# Substitutions in a nanobody designed against MopA

The target was the molybdenum-pterin-binding protein MopA from Thermodesulfobacteriota.

Target sequence: MSNKKFDMSGKLFIHMEDGKPLDFESIDLLEQVGIHGSIARTAREIGISYPKVWHTIDYLNRLSEKPLVVKSAGGRGGGGGTTLTEEGRKFLKRYRSIQRTHMRFIRQMEDRFFMK

Starting nanobody, numbered sequentially along the chain: QVQLQESGGGLVQAGGSLRLSCTASGRLLLSYVMGWFRQAPGKDREFVAAILWSNGVSDNAGSVKGRFTISRDNAKNTVYLQMNSLKPEDTAVYYCAANPGYYTSRPRLYDYWGQGTQVTVSS

Modelled complex:
Amino acid sequence: MSNKKFDMSGKLFIHMEDGKPLDFESIDLLEQVGIHGSIARTAREIGISYPKVWHTIDYLNRLSEKPLVVKSAGGRGGGGGTTLTEEGRKFLKRYRSIQRTHMRFIRQMEDRFFMK
Amino acid sequence: QVQLQESGGGLVQAGGSLRLSCTASGRLLLSYVMGWFRQAPGKDREFVAAILWSNGVSDNAGSVKGRFTISRDNAKNTVYLQMNSLKPEDTAVYYCAANPGYYTSRPRLYDYWGQGTQVTVSS
């Protein structure tokens, strides 16, 4: 019946070696740190506490064989900078590619589901 | 709670261009999927394009591929739809929408909607 049509959506999870899913927020936070160049600025722009952003980035760094970010020395006023490493850029490029493929897959399945 | 407001609609001749804007009031979470939909008279809302708020990864409907581009500016809390090579069949009310965390092209699954902006393409 038309008013009981099915709809589809999808969410992708990356599971870590310890069995926990790497949530959207964790990888998205890494991307935002790369954009802003600063954990402190990222926390302010997103409305998330500095410790939460810091611990998320630290966790991601520990999971990788090579660091995904490096910190530069802070000047007057503290904070310093945070920069994606080449490994960090490769990781995010891989992530974005997977997201794009997943979005296209969901749209294709929606098209088939409605049979038009 | 998020409120969305579209702007930039109007009358344009075929072959022309328009850029629509959608400004959010309230906080857009990184997990949000932002989308553009359109509705022509007598038809259902149809998917136009979607973008991931966090990193700008996007997807377009086949009917607008190569002509329309979705983008966003996180600092301005704004999503855009650049519409090029407009055709009379693009005439519709265009709606901005937001969905927390799940990618879909189905309008029913989007939680927040703007009021819409009219785009009219004359031949």
């Amino acid at each position: 019946m038309s008013n009981k049509k099915f709809d589809m959506s999808g969410k992708l999870f990356i599971h870590m070696e310890d069995g926990k899913p790497l949530d959207f927020e964790s990888i998205d936070l890494l991307e935002q740190v790369g954009i802003h160049g600063s954990i402190a600025r990222t926390a302010r722009e997103i409305g998330i506490s500095y410790p939460k952003v810091w611990h998320t980035i630290d966790y991601l760094n520990r999971l990788s064989e090579k660091p995904l970010v490096v910190k530069s020395a802070g000047g007057r006023g503290g904070g310093g900078g945070t920069t994606l490493t080449e490994e960090g850029r490769k990781f995010l490029k891989r992530y974005r590619s997977i997201q794009r493929t997943h979005m296209r897959f969901i749209r294709q399945m929606e098209d088939r589901f409605f049979m038009k | 709670q998020v409120q969305l407001q579209e702007s930039g609609g109007g009358l344009v001749q075929a072959g022309g261009s328009l850029r629509l804007s959608c400004t959010a009031s309230g906080r857009l979470l990184l997990s949000y999927v932002m989308g553009w939909f359109r509705q022509a008279p007598g038809k259902d809302r149809e998917f136009v394009a979607a973008i991931l708020w966090s990193n700008g990864v996007s997807d377009n409907a086949g009917s607008v591929k190569g002509r329309f581009t979705i983008s966003r500016d996180n600092a301005k809390n704004t999503v855009y739809l650049q519409m090029n090579s407009l055709k009379p069949e693009d005439t519709a009310v265009y709606y901005c929408a937001a969905n927390p965390g799940y990618y879909t092209s189905r309008p029913r699954l989007y939680d927040y909607w703007g009021q819409g902006t009219q785009v009219t393409v004359s031949s």

All structures and effects were computed rather than measured, each effect coming from a comparison of predicted interfaces.

1. The first mutant was N55Y + S105Y + R106L. In CDR2, N55 had hydrogen-bonded to target E31 and Q99. In CDR3, S105 had hydrogen-bonded to target E110, and R106 had formed a salt bridge with target D7. The mutant greatly underperformed the starting design in silico. It could not be placed reliably on the target, perhaps because larger or nonpolar side chains could not reproduce these polar links.

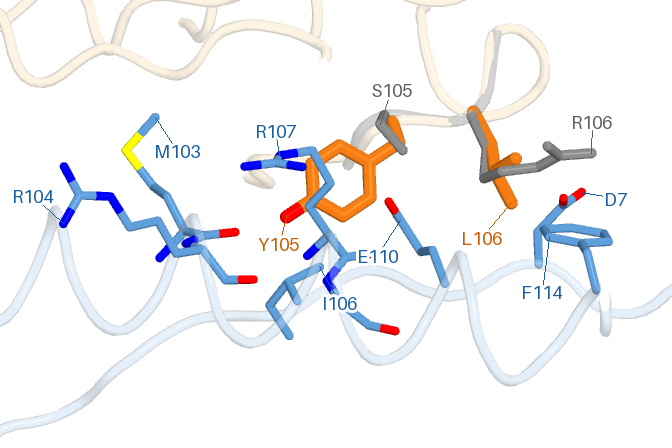
R106L and S105Y are overlaid on the earlier pose near target D7, R107 and E110, with old side chains gray, new ones orange and target residues blue. In every panel, a dashed line is a polar contact in that particular model; the discussion ignores those that don't recur across predictions.

2. L30M + S105D changed a CDR1 leucine resting against target D28, Q32 and I46, and the serine bonded to target E110. The modelled interaction became much weaker, and no dependable arrangement emerged. Aspartate would probably repel that glutamate, although the methionine may also have contributed.

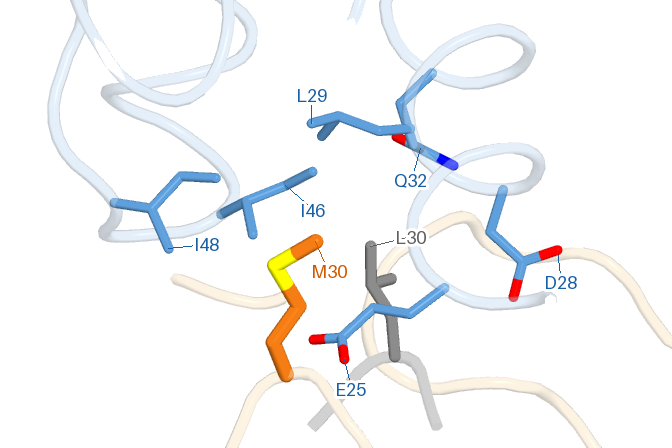
L30M is shown with target D28, L29, Q32 and I46.

3. Next came S54G + S58T + Y102G. In CDR2, S54 had hydrogen-bonded to target D28 and Q32, while S58 only grazed target R100 and M103; Y102 in CDR3 had leaned on target K11. This mutant outperformed the start in silico and became the best design so far. G54 kept the backbone bond to target Q32, while T58 and G102 made only slight contact. Binder N55 switched a hydrogen bond from target Q99 to D28, and binder N74 gained one to target Q32. Removing the serine side chain may have let CDR2 settle differently, but no substitution was tested alone.

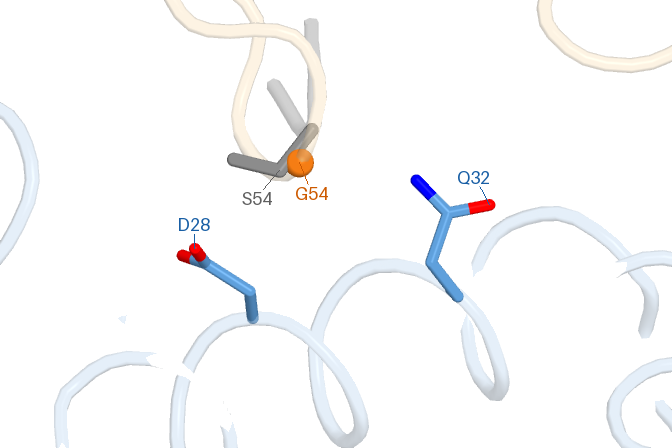
S54G is shown with target D28 and Q32.

4. L30I + L52F + V57I altered hydrophobic contacts: L30 with target L29 and I46, and, in CDR2, L52 with target Q99 and M103 and V57 with the target helix spanning R96 to M103. The mutant fell far below the best design so far in silico. Its position was unresolved, suggesting that shape mattered as well as hydrophobicity.

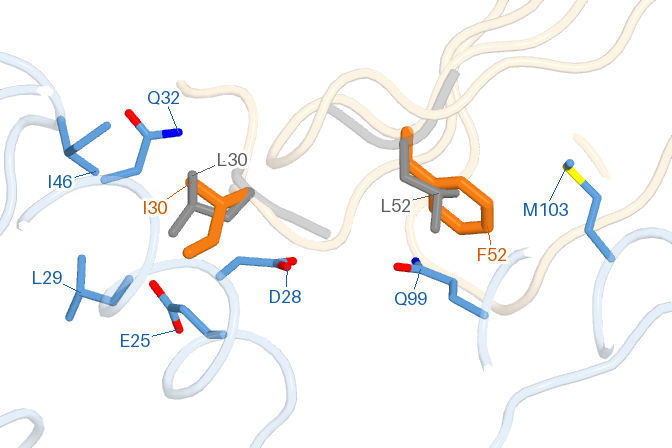
L30I and L52F are shown with target L29, Q32, I46, Q99 and M103.

5. In R27G + L30M + S105N, the CDR1 arginine had merely brushed target I46, L30 had sat against it, and S105 had bonded to target E110. A much weaker modelled interaction resulted, without a credible complex. Like mutant 2, this changed binder positions 30 and 105 together, leaving their effects inseparable.

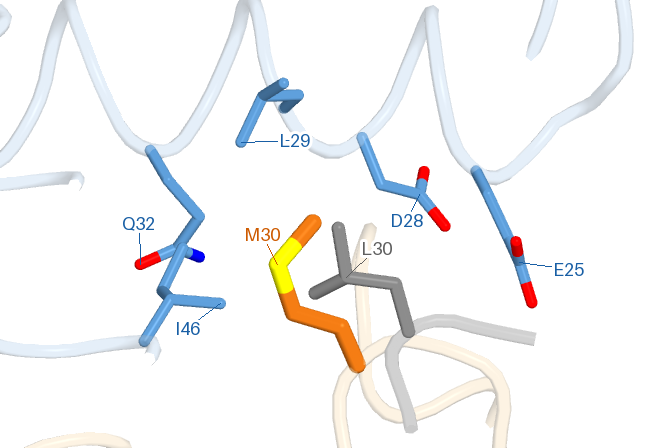
L30M is shown beside target E25, D28, L29, Q32 and I46.

6. L30Y + G101D + R106T replaced the leucine beside target I46, a CDR3 glycine skimming target K11, and the arginine touching target D7, E110 and F114. The mutant underperformed in silico. D101 gained a salt bridge to target K11 and T106 a hydrogen bond to target E110, but position 106 lost its salt bridge. Y30 lay against target E25, away from the leucine's site, and binder G54 and N55 lost hydrogen bonds. The new links apparently did not repay these losses.

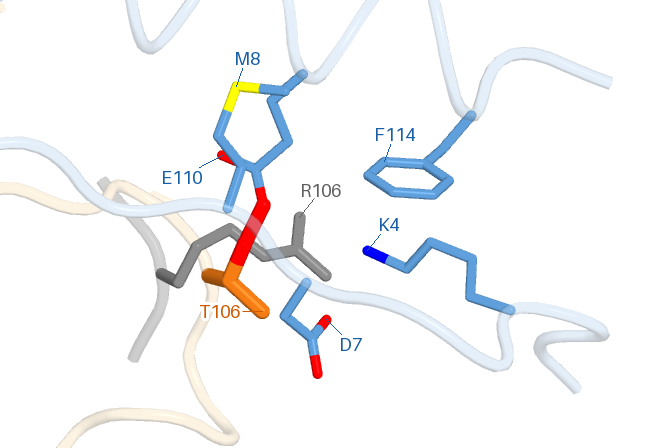
R106T is shown with target D7, E110 and F114.

7. S31Y + L52I changed a CDR1 serine hydrogen-bonded to target E25 and the leucine touching target Q99 and M103. The modelled interaction was essentially unchanged, so neither was kept. Y31 still touched target E25, without the bond, and I52 retained target M103. A similarly sized aliphatic residue thus seemed acceptable at position 52.

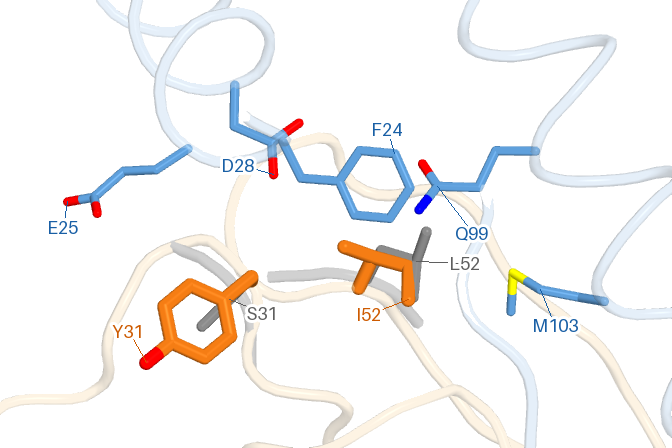
L52I and S31Y are shown with target E25, Q99 and M103.

8. L30I + G54Q involved the leucine nestled among target D28, L29, Q32 and I46, and the glycine whose backbone bonded to target Q32. The modelled interaction weakened sharply. I30 made no lasting contact, Q54 met target F24 instead, and binder N55 and N74 lost their bonds to target D28 and Q32. Glutamine may have been too large here, displacing this side of the nanobody, though isoleucine could share the blame.

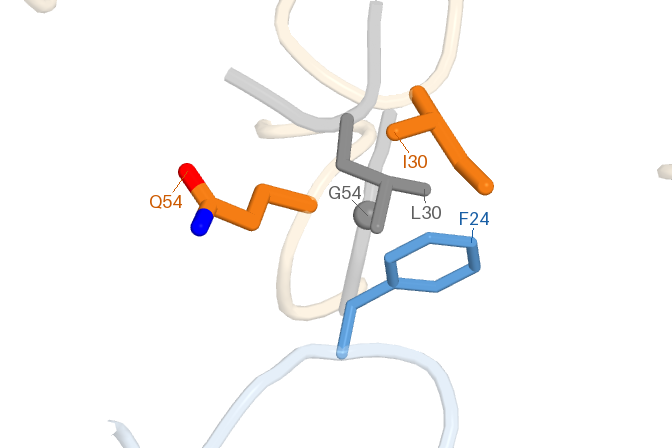
L30I and G54Q are shown near target F24, with the old binder overlaid on the new pose.

9. Y103F + S105G + R106N lay entirely in CDR3. Y103 had touched target M103, I106 and R107, with a backbone bond to target G10; S105 had bonded to target E110, and R106 had paired with target D7. The mutant underperformed by a wide margin in silico. F103 preserved the tyrosine's contacts, but G105 kept only the backbone bond, and N106 offered a neutral hydrogen bond in place of the salt bridge. Losing the serine hydroxyl and the arginine charge was the likelier cause.

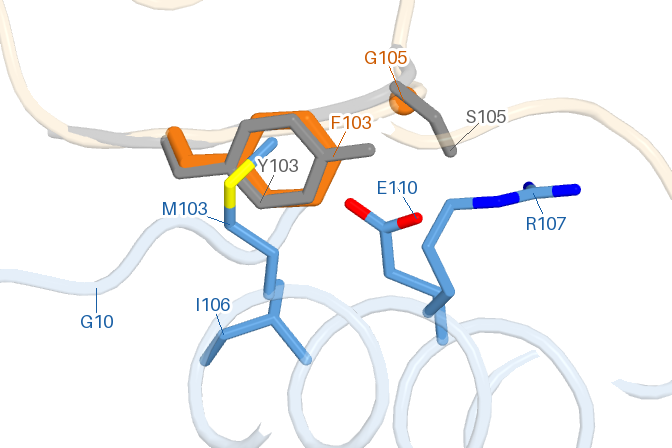
Y103F and S105G are shown with target G10, M103, I106, R107 and E110.

10. L52V + D59T + R108Y replaced the leucine against target M103, a CDR2 aspartate paired with target R107, and a CDR3 arginine paired with target D7. The modelled interaction became far weaker, and the placement was uncertain. Neutral side chains could sustain neither salt bridge, and the shorter valine may have filled its space poorly.

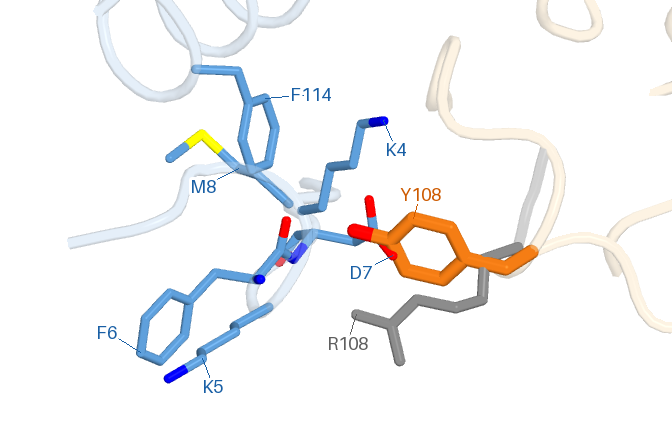
R108Y is overlaid on the earlier pose near target K5, D7 and M8.

11. With L30S + R106M + R108Y, the substitutions fell on the leucine against target I46 and both arginines paired with target D7. In silico, this mutant underperformed severely and yielded no trustworthy complex. It plausibly lost anchors at both ends of the interface, one hydrophobic and one electrostatic.

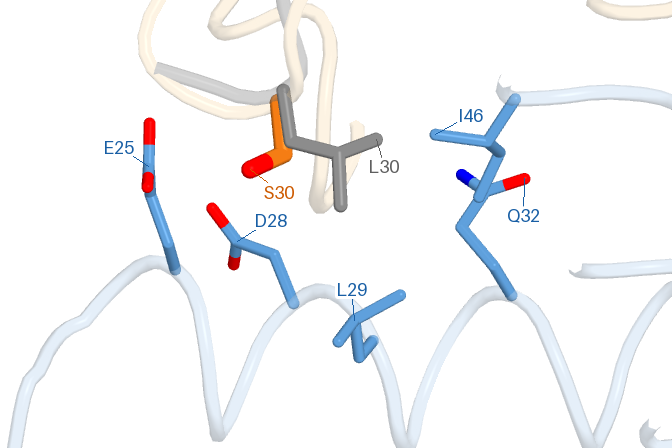
L30S is overlaid on the earlier pose near target D28, L29, Q32 and I46.

12. S31G + G102E + L109F changed the serine bonded to target E25, the glycine skirting target S9 to K11, and a CDR3 leucine touching target D7 and M8. The mutant performed about as well in silico as the best design so far and was set aside. E102 formed a salt bridge with target K11, F109 still touched target D7, and G31 lost contact. Binder Y103 and T104 lost bonds to the target backbone, possibly cancelling the gain.

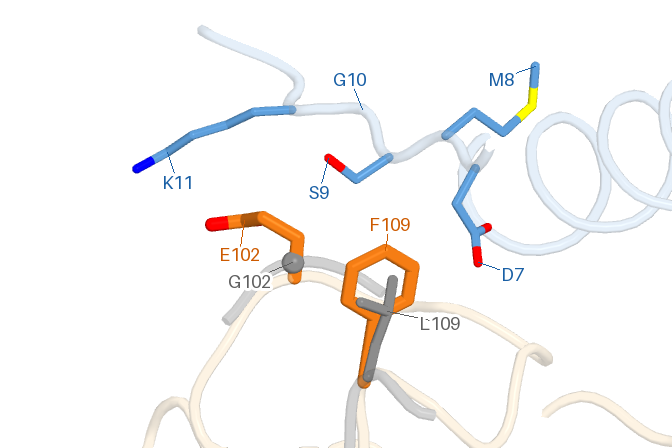
L109F and G102E are shown with target D7, M8 and K11.

13. V33I + S105T combined a CDR1 position lacking persistent target contact with the serine that touched target R107 and bonded to target E110. The modelled interaction grew stronger, and both substitutions were carried forward. T105 kept those contacts, I33 stayed off the target, and binder R27 gained a bond to the backbone of target I46. Unlike the other replacements at 105, threonine retained a short hydroxyl side chain, and its methyl group may have steadied it. An indirect effect of I33 remained possible.

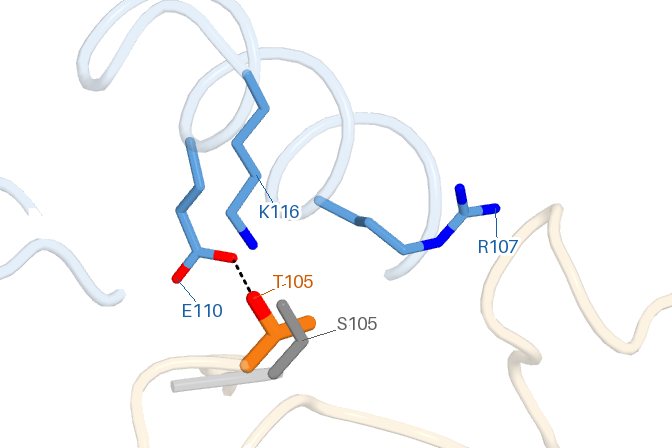
S105T is shown with target R107, E110 and K116.

14. L30Y + G102Y + R106D altered the leucine against target I46, the glycine near target K11, and the arginine that paired with target D7 while lying close to target K116. The modelled interaction was far weaker, with no reliable placement. Aspartate might have suited that lysine, but would also have faced target D7 and E110, making repulsion one likely factor.

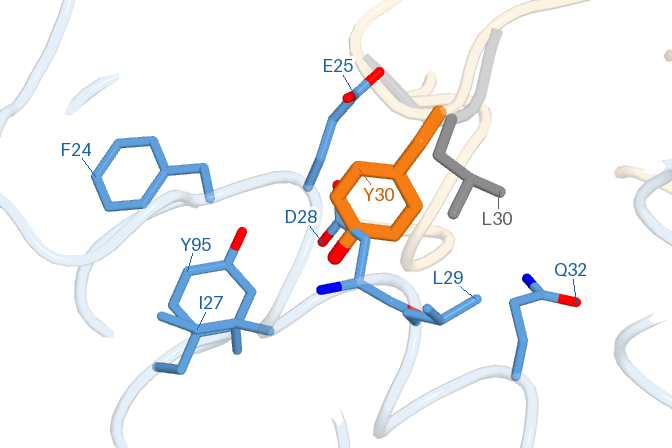
L30Y is overlaid on the earlier pose near target E25, D28, L29 and Q32.

15. In A50W + L52S + G101Y, A50 of CDR2 had grazed target M103, L52 had pressed against target Q99 and M103, and G101 had lacked a stable contact. The mutant underperformed heavily in silico. W50 reached target M103, but S52 and Y101 made only glancing contacts. Binder F47 lost target R107, and binder D59 lost target M103. Tryptophan may have crowded the helix while serine left a gap.

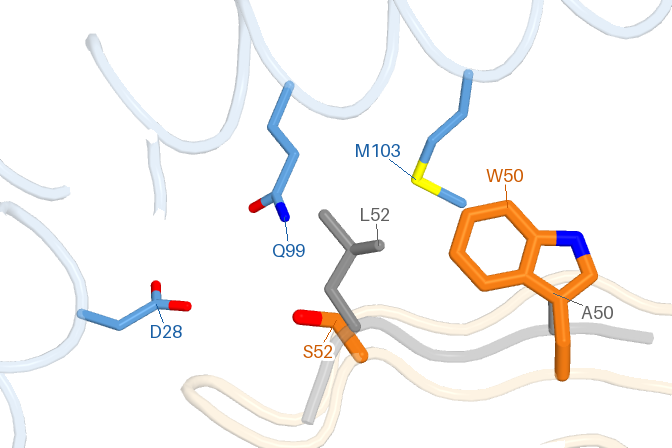
L52S and A50W are shown with target D28, Q99 and M103.

16. G102Q + Y103I changed the glycine near target S9 and the tyrosine against target M103 and I106. The modelled interaction hardly changed, and neither was retained. Q102 hydrogen-bonded to target S9, while I103 kept the hydrophobic contacts and the backbone bond to target G10. An aromatic ring therefore seemed dispensable here.

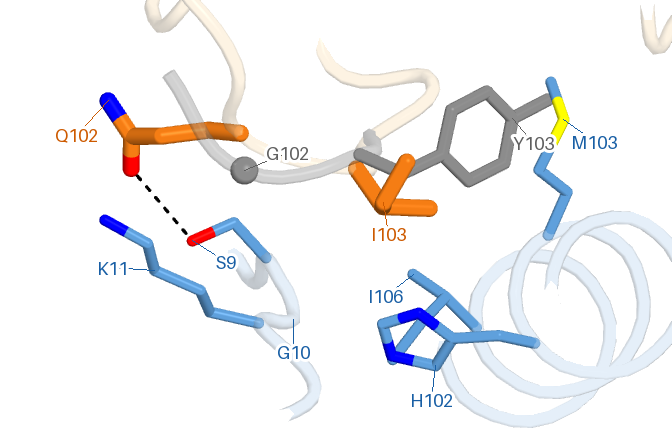
Y103I and G102Q are shown with target S9, G10, M103 and I106.

17. L29S + S31T + Y110W replaced two CDR1 residues then only brushing target E25 and a CDR3 tyrosine without lasting target contact. The mutant outperformed the best design so far in silico and took its place. T31 sat more fully against target E25, S29 remained peripheral, and W110 stayed off the target, while binder R27 lost its bond to target I46. These contacts did not clearly explain the gain.

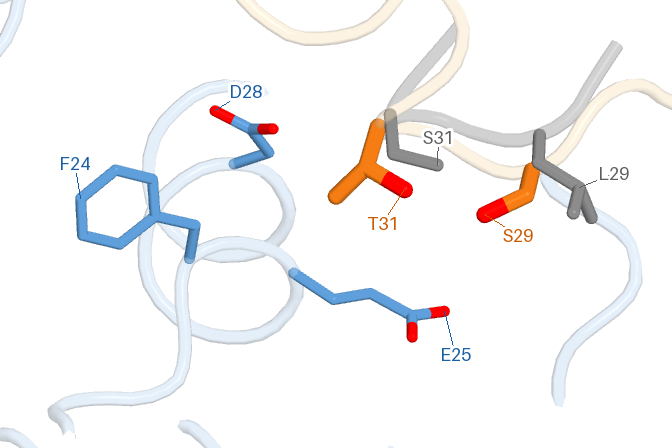
S31T and L29S are shown with target F24, E25 and D28.

18. G101N + D111N changed two CDR3 residues with no consistent target contact. The mutant roughly matched the best design so far in silico and was not adopted. Neither asparagine engaged the target, which probably explained the lack of effect.

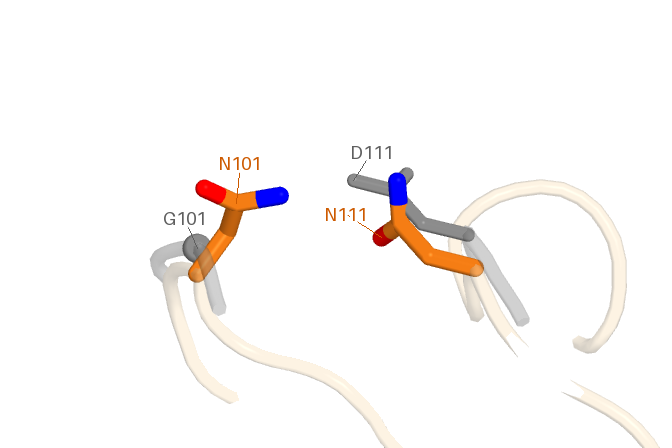
G101N and D111N are shown, with no target residue near enough to draw.

The best design overall was mutant 17, carrying L29S + S31T + V33I + S54G + S58T + Y102G + S105T + Y110W. It far outperformed the start in silico, and its interface was predicted with confidence.

Final sequence: QVQLQESGGGLVQAGGSLRLSCTASGRLSLTYIMGWFRQAPGKDREFVAAILWGNGVTDNAGSVKGRFTISRDNAKNTVYLQMNSLKPEDTAVYYCAANPGGYTTRPRLWDYWGQGTQVTVSS

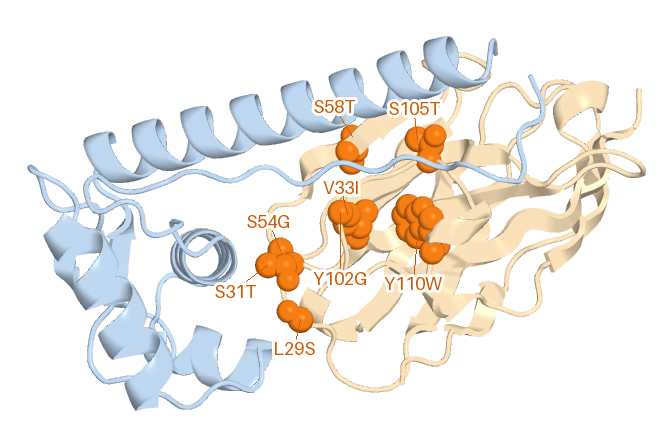
The final complex is shown with the target pale blue, the binder pale orange and the substituted side chains as orange spheres.

Against this target, the predictions favored charge complementarity: binder R106 and R108 at target D7, and binder D59 at target R107. They favored short hydroxyl side chains at binder 104 and 105, bonded to target E110, and backbone bonds from CDR3 to target M8 and G10. The target helix around M103 suited hydrophobic partners: leucine or isoleucine at binder 52, valine at 57, and tyrosine or isoleucine at 103. Near target D28, Q32 and I46, the preferred combination was binder L30, G54 and N55.

The predictions argued against replacing binder L30 or the arginines at 106 and 108, losing the small hydroxyl side chain at 105, or greatly resizing position 52. New salt bridges to target K11 brought no net gain. Because every mutant combined substitutions, these preferences remained inferences rather than isolated effects.